Biochemist: The site on the bacterial flagellar protein FliL offers a strand's backbone hydrogen bonds amid aromatic and charged side chains. How does a minibinder satisfy both polar and greasy groups?

Target: MSNRLQRGKNSGFIRKAGTLFIAALFIAGSWLSWKYRDELRVPLAHFKKAWDNAYPKGQVRCSVASTVDGNHYLRMKLAIPCEDRKQRLQLSRNLPRFKNQFLMKMSEPEVREAVKNRDFETIRHHIIKILNNISKKPVKSVYFEGFLYD

Starting binder: MKITDVAKDFPGKDGKPVTVLGRLDENGKVVPLPEKDFFPEAVKAFKERFKDRTLEEVEKELFD

Folding the sequences together gives this model.
Amino acid sequence: MSNRLQRGKNSGFIRKAGTLFIAALFIAGSWLSWKYRDELRVPLAHFKKAWDNAYPKGQVRCSVASTVDGNHYLRMKLAIPCEDRKQRLQLSRNLPRFKNQFLMKMSEPEVREAVKNRDFETIRHHIIKILNNISKKPVKSVYFEGFLYD
Amino acid sequence: MKITDVAKDFPGKDGKPVTVLGRLDENGKVVPLPEKDFFPEAVKAFKERFKDRTLEEVEKELFD
Repeated sequence: MSNRLQRGKNSGFIRKAGTLFIAALFIAGSWLSWKYRDELRVPLAHFKKAWDNAYPKGQVRCSVASTVDGNHYLRMKLAIPCEDRKQRLQLSRNLPRFKNQFLMKMSEPEVREAVKNRDFETIRHHIIKILNNISKKPVKSVYFEGFLYD
Repeated sequence: MKITDVAKDFPGKDGKPVTVLGRLDENGKVVPLPEKDFFPEAVKAFKERFKDRTLEEVEKELFD
């Protein structure tokens, strides 16, 4: 009696069909993994689209760097969503004024301590407050694209 | 003794920002700190981008 995977036995038919189904799932999964190799950035592209959809009229980006207490280094990259093109242009033209006013605020205890404590909501609040002194329409939010404190 | 932190905003559940904070450990690698608002997709995205990265690699990614 040969017992090496004899093919005449019908009792294994359901197992063979299940095995073929499972193998097809692995083949489909492998093909999807290969296809998604080019879309390894799908989560990143989705995040970028979500940010862009939140700012239908565009955004202003701004980088700020400062020394804190003479021995620490702050670097920030901000995204500022705008309601319309006029606000975007107004903020873009006045970014140096914003940077200067924020750096002056870093000498104040509240902003300096918020940076040192990584109190992002307090930092965001003060950034919005400065931007609202520049913009006729309210700036509703600011996003940290990058924050480094060293 | 010197503490180096990095952070980035990610989209939240309703589109509001979720700030994820990471810290440089003693091995020179950036490690995410606990998520305050429990938005797991943002923490997962941070970990996938920055887990076991050096400070220089993270800084390049954040600021180009």

Structural biologist: Its first strand pairs with target F144, F147 and Y149, while its second helix lies against target R75 to K77 and G146 to L148. All structures and outcomes here are computed, with a prediction model's assessment of the interface standing in for an experiment. Each candidate is compared with the template, the best design so far.

Biochemist: What does the binder mutation F63M do?

Structural biologist: F63, in the second helix, covers target R75, M76, K77, G146, F147 and L148. The candidate ranks lower. Methionine keeps only R75 and M76, suggesting that a broad ring spans this patch better.

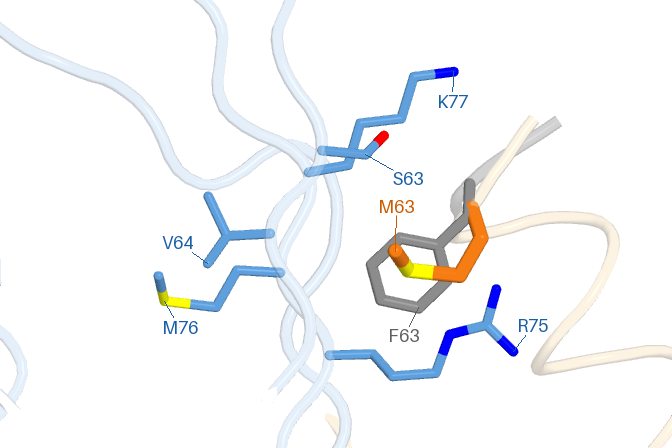
F63M near target R75, M76 and K77, with the old side chain gray, the new orange and target residues blue. Dashes in these pictures mark polar contacts in a single prediction; a bond that most other predictions lack is treated as absent in the text.

Biochemist: And D9V, in the first strand?

Structural biologist: D9 forms a salt bridge with target R124 and hydrogen bonds to the F144 backbone. This is a far poorer predicted binder. No reliable pose emerges, plausibly because valine cannot replace the carboxylate's polar interactions.

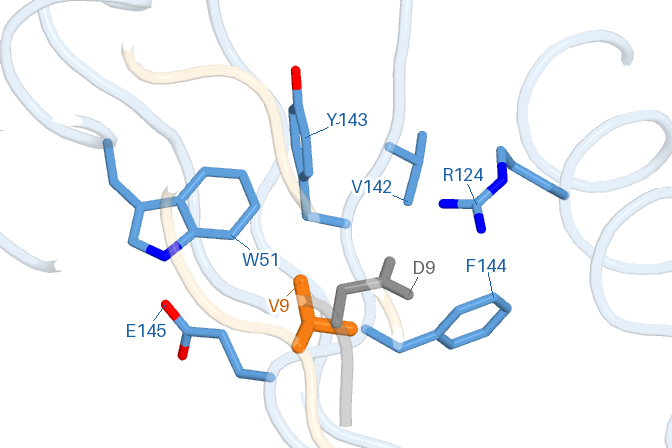
D9V overlaid on the template's pose, near target R124, Y143 and F144.

Biochemist: What about K13P?

Structural biologist: K13 sits in a loop without lasting target contact. The candidate ranks higher and becomes the template. Proline makes no steady contact either; it may help by stiffening the loop.

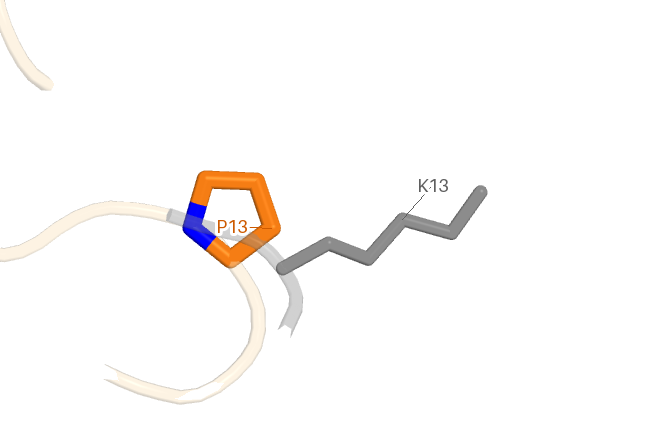
K13P, with no target residue close enough to draw.

Biochemist: How does F10L+T19F fare?

Structural biologist: F10, in the first strand, initially touched target F47 but has no stable partner in this template. T19, in the second strand, rests on target F120 and hydrogen bonds to R124. The pair is predicted to be very damaging, and its placement is uncertain. Phenylalanine lacks threonine's hydroxyl, but either mutation could be responsible.

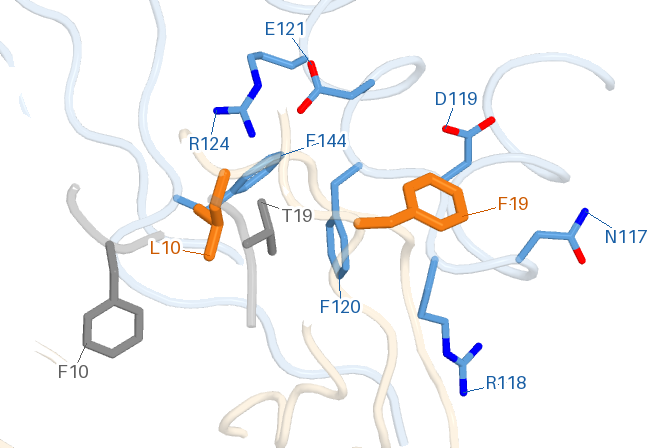
F10L+T19F overlaid on the template's pose, near target F120, R124 and F144.

Biochemist: And L21V+E48Y?

Structural biologist: L21, in the second strand, touches target R118 and F120; E48, in the first helix, has no regular partner. The pair is predicted to be tolerated, leaving the template unchanged. Valine keeps only F120, tyrosine reaches target L40, and binder I3 gains a backbone hydrogen bond to R118, so gains may offset losses.

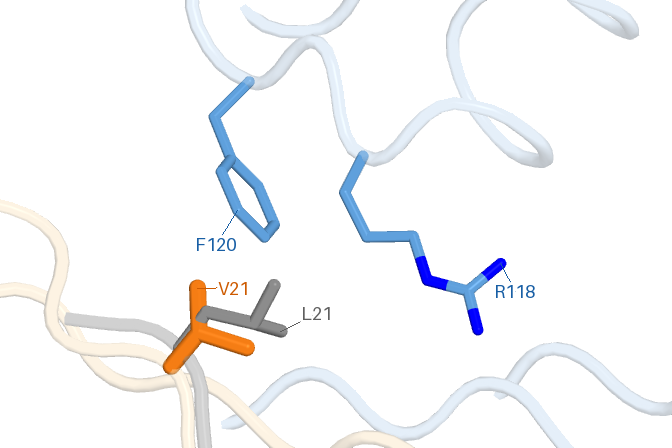
L21V beside target R118 and F120.

Biochemist: What happens with F63L?

Structural biologist: The ring it replaces bridges target R75 to K77 and G146 to L148. The candidate is inferior by the score. The binder shifts, and leucine reaches only R75, M76 and L148. As with methionine, hydrophobicity seems insufficient without the ring's shape.

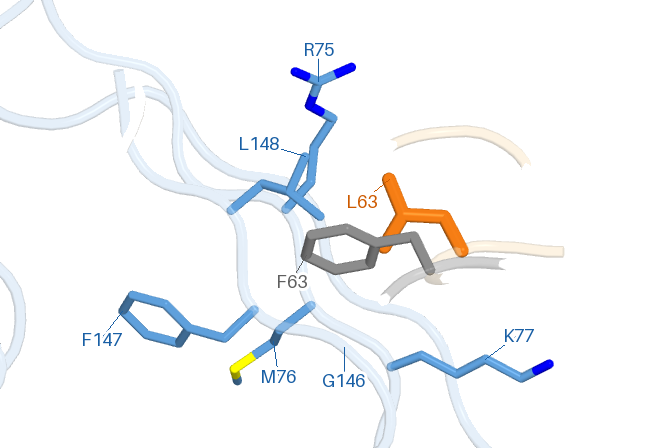
F63L among target R75 to K77 and G146 to L148.

Biochemist: How about F39V+E59W?

Structural biologist: Loop residue F39 has no steady target contact here. E59, in the second helix, pairs with the charge of target R75 and touches L148. This ranks far lower, with no dependable pose. Losing the salt bridge is a plausible cause, though F39V could also disturb the fold.

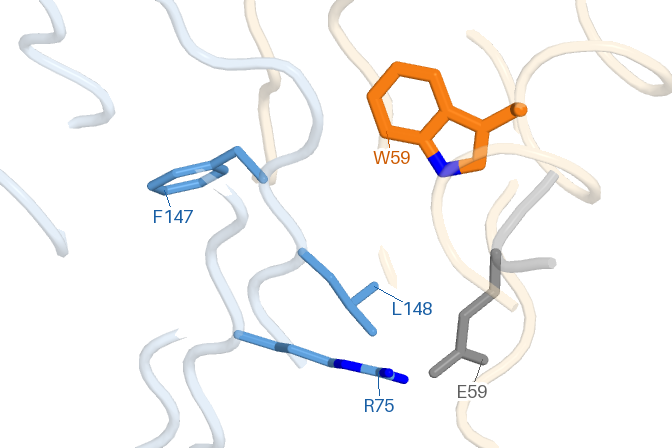
E59W overlaid on the template's pose, near target R75, F147 and L148.

Biochemist: What does F10S do alone?

Structural biologist: F10 has no persistent target partner in the template. The candidate is a much poorer predicted binder. Serine has none either, so contacts don't explain it; perhaps the ring supports the binder's own structure.

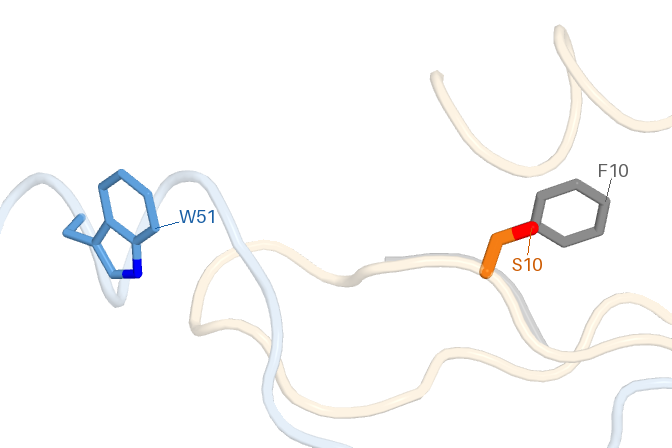
F10S near target W51.

Biochemist: And T4L?

Structural biologist: T4, in the first strand, touches and hydrogen bonds to target D150. The mutation is predicted to be strongly damaging. Leucine lies against L148 and D150 in a shifted pose, without that bond. Its shape may fit poorly here.

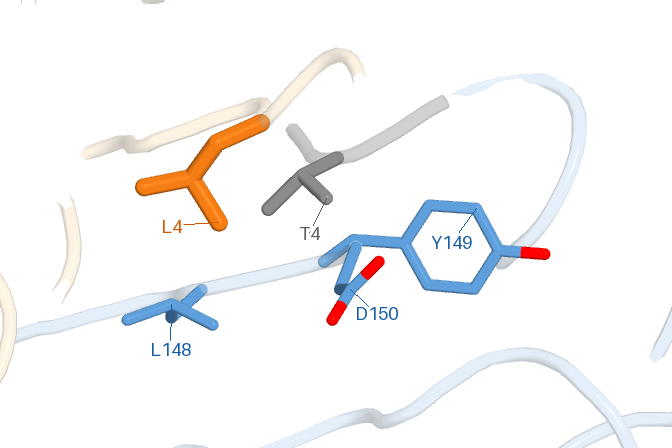
T4L beside target L148, Y149 and D150.

Biochemist: What comes of I3T+F10Y+E61I?

Structural biologist: Loop residue I3 grazes target R118, Y149 and D150; F10 and second-helix E61 lack steady contacts. This is a better predicted binder, and all three mutations enter the template. T3 grazes the same residues, I61 remains unengaged, and Y10 meets target F47. That aromatic contact may help, but its contribution isn't isolated.

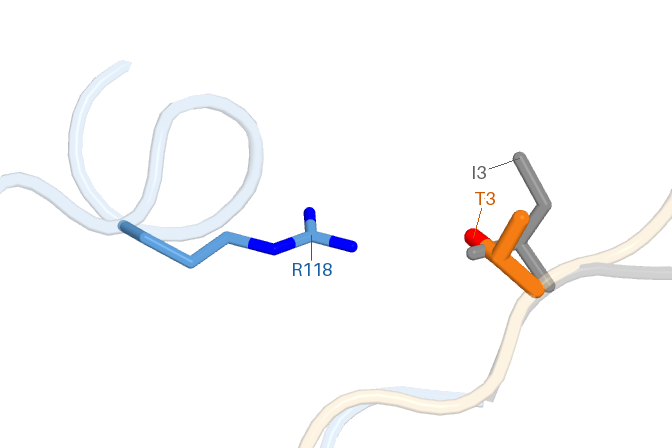
I3T near target R118.

Biochemist: And E35S+D64Q?

Structural biologist: Both are loop positions: E35 has no regular partner, and terminal D64 brushes target K77. The pair is predicted to be advantageous and is carried forward. Q64 makes a backbone hydrogen bond to K77, while S35 stays unengaged. The bond or the reduced negative charge could contribute.

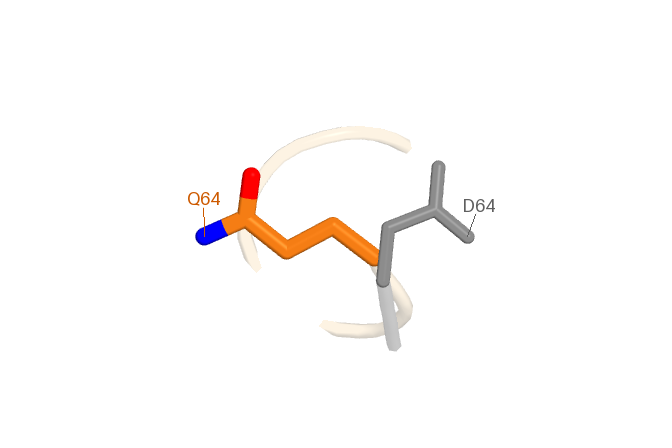
D64Q, with no target residue close enough to draw.

Biochemist: What about G12D+P32V?

Structural biologist: Neither G12, in the first strand, nor P32, in the third, steadily touches the target. The candidate ranks about level and isn't kept. D12 skims target A50, and binder P11 trades target W51 for Y143, apparently an even exchange.

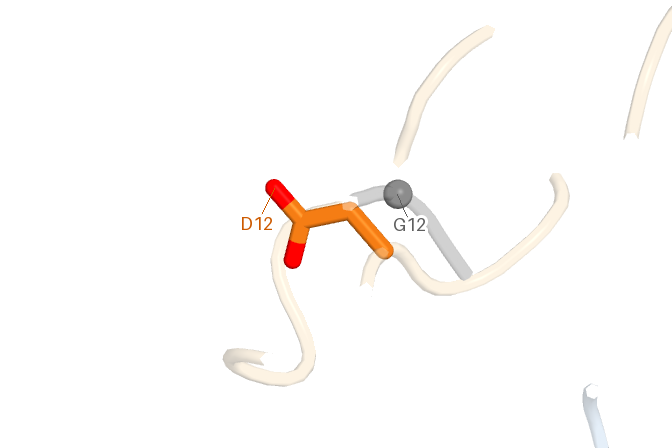
G12D, with no target residue in drawing range.

Biochemist: How does T3I+T4I+G12D compare?

Structural biologist: T3 hydrogen bonds to target R118 and T4 to D150, while G12 has no partner. The combination is predicted to be tolerated; the template stays. Both bonds disappear, though I4 still touches D150. Binder P11 again swaps partners, and G15 gains a backbone hydrogen bond to target Y55. Unlike leucine, isoleucine shares threonine's strand-favoring beta branch, which may matter more than the hydroxyl, unless the other changes compensate.

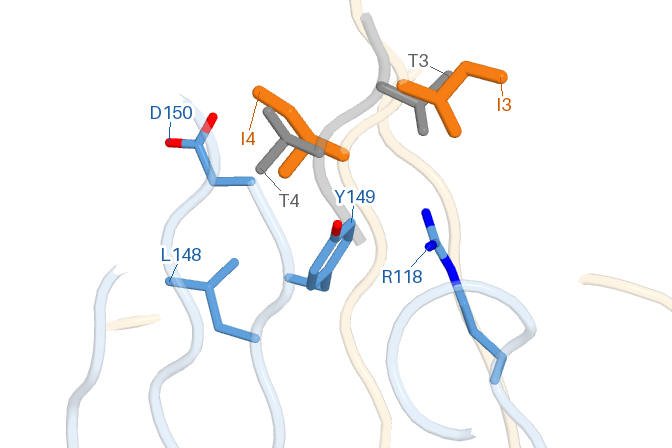
T3I+T4I near target R118, Y149 and D150.

Biochemist: And P32V+K51G?

Structural biologist: P32 and loop residue K51 make no lasting target contacts. The candidate is equivalent by the score and isn't adopted. Neither replacement engages the target, which probably explains the indifference.

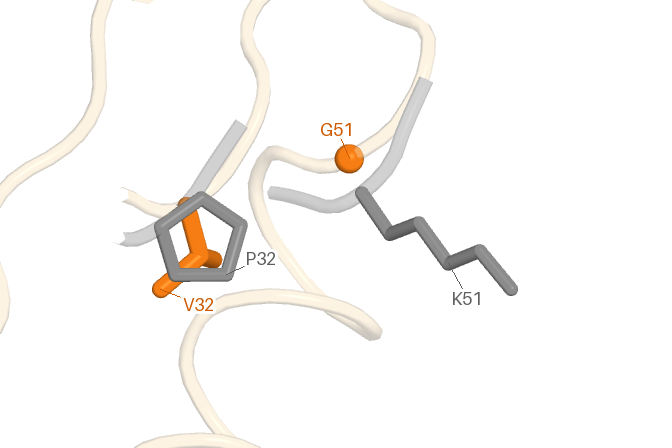
P32V+K51G, with no target residue near enough to show.

Biochemist: What does F50L do?

Structural biologist: F50, in the first helix, has no steady target partner. The candidate ranks lower. Leucine has none either, but the pose moves and binder E59 loses its salt bridge to target R75. The ring may position the helices from within.

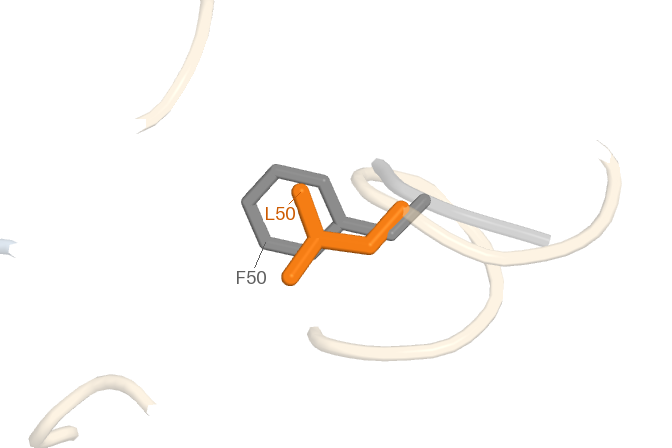
F50L, with no target residue in drawing range.

Biochemist: How about K2S+A7V+L62W?

Structural biologist: Loop residue K2 touches target D150. A7, in the first strand, nestles against F120 and F147, pairing backbones with F147, and second-helix L62 covers target G146. The candidate is far inferior by the score. S2 lets go, V7 pairs with G146 instead, and binder T4 and D5 lose their bonds to D150 and Y149. Tryptophan adds contacts with target K77, E145 and L148, but the extra bulk at 7 or 62 may disrupt strand pairing.

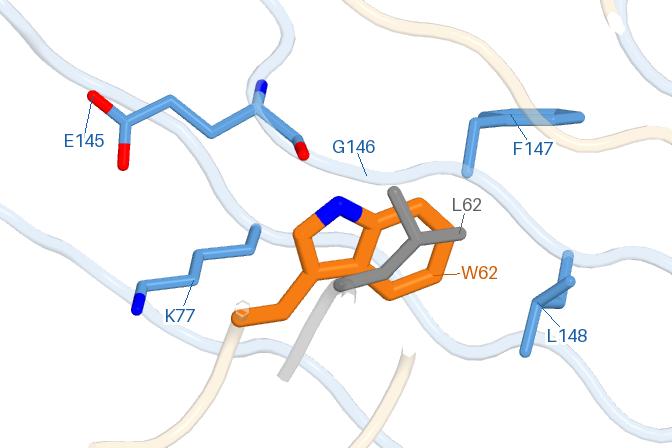
L62W among target K77, E145, G146 and L148.

Biochemist: And G12D+P32V+F38Y?

Structural biologist: Like G12 and P32, loop residue F38 lacks a stable target contact. The ranking is essentially unchanged, so the template stands. Contacts change as with G12D+P32V, and the added hydroxyl seems to find no target partner.

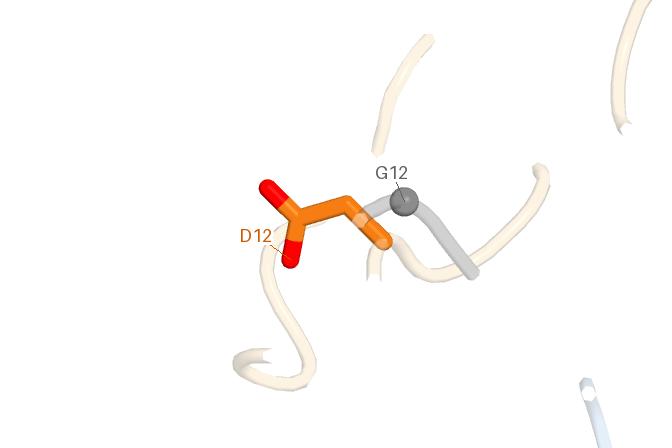
G12D, with no target residue near enough to show.

Biochemist: What about the charge reversal K47E?

Structural biologist: Binder K47, in the first helix, doesn't consistently reach the target. The mutation is predicted to be tolerated but isn't retained. Glutamate is equally unengaged, so charge here probably matters little.

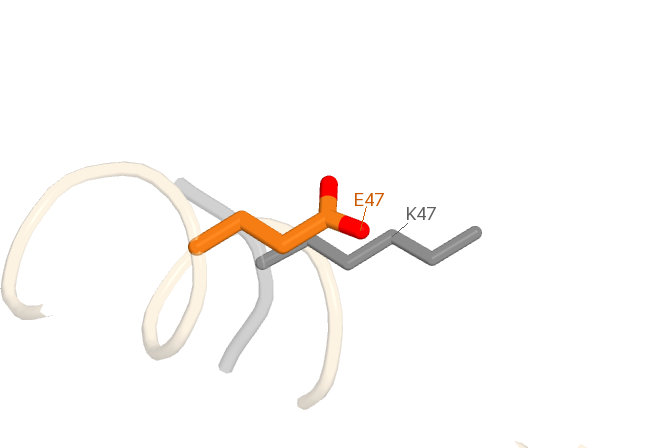
K47E, with no target residue close enough to draw.

Biochemist: And T3P+F39M+E41D?

Structural biologist: T3 hydrogen bonds to target R118, and in this template F39 and first-helix E41 both lean on target F47. This is a poorer predicted binder. Proline loses the bond, while M39 and D41 only graze F47. Any of these losses could contribute.

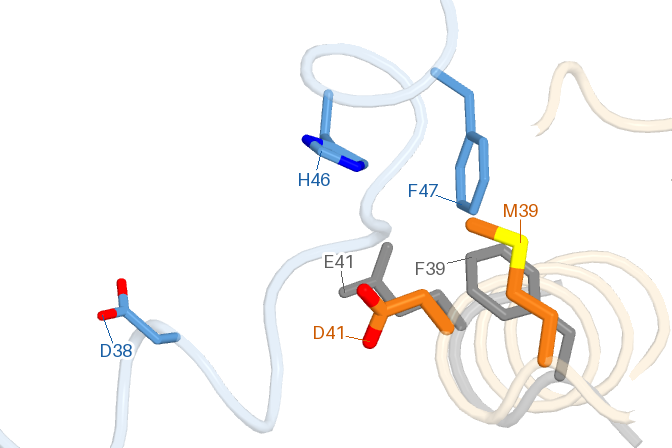
F39M+E41D near target D38, H46 and F47.

Biochemist: Which design is best overall?

Structural biologist: The one carrying I3T+F10Y+K13P+E35S+E61I+D64Q. It ranks far higher than the start, and its interface is confidently predicted.

Final binder: MKTTDVAKDYPGPDGKPVTVLGRLDENGKVVPLPSKDFFPEAVKAFKERFKDRTLEEVEKILFQ

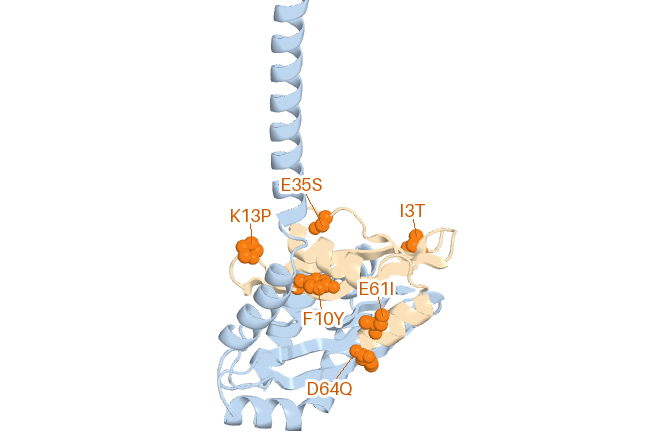
The final complex, with the target pale blue, the binder pale orange and side chains that differ from the start as orange spheres.

Biochemist: So what does this target want from a binder?

Structural biologist: The predictions favor a strand paired through binder D5, A7 and D9, with a carboxylate at 9 for target R124 and probably a beta-branched residue at 4. They favor phenylalanine at 63 over methionine or leucine. Evidence from combined mutations, which is less certain, supports a small residue at 7, threonine at 19, an acid at 59 for target R75, leucine at 62, and packing around target F47.

Away from steady contacts, they favor an aromatic ring at 10, proline at 13 and phenylalanine at 50, perhaps to hold the binder's shape. They argue against removing those rings, replacing the salt-bridging acids with hydrophobic groups, or adding bulk at the expense of backbone pairing.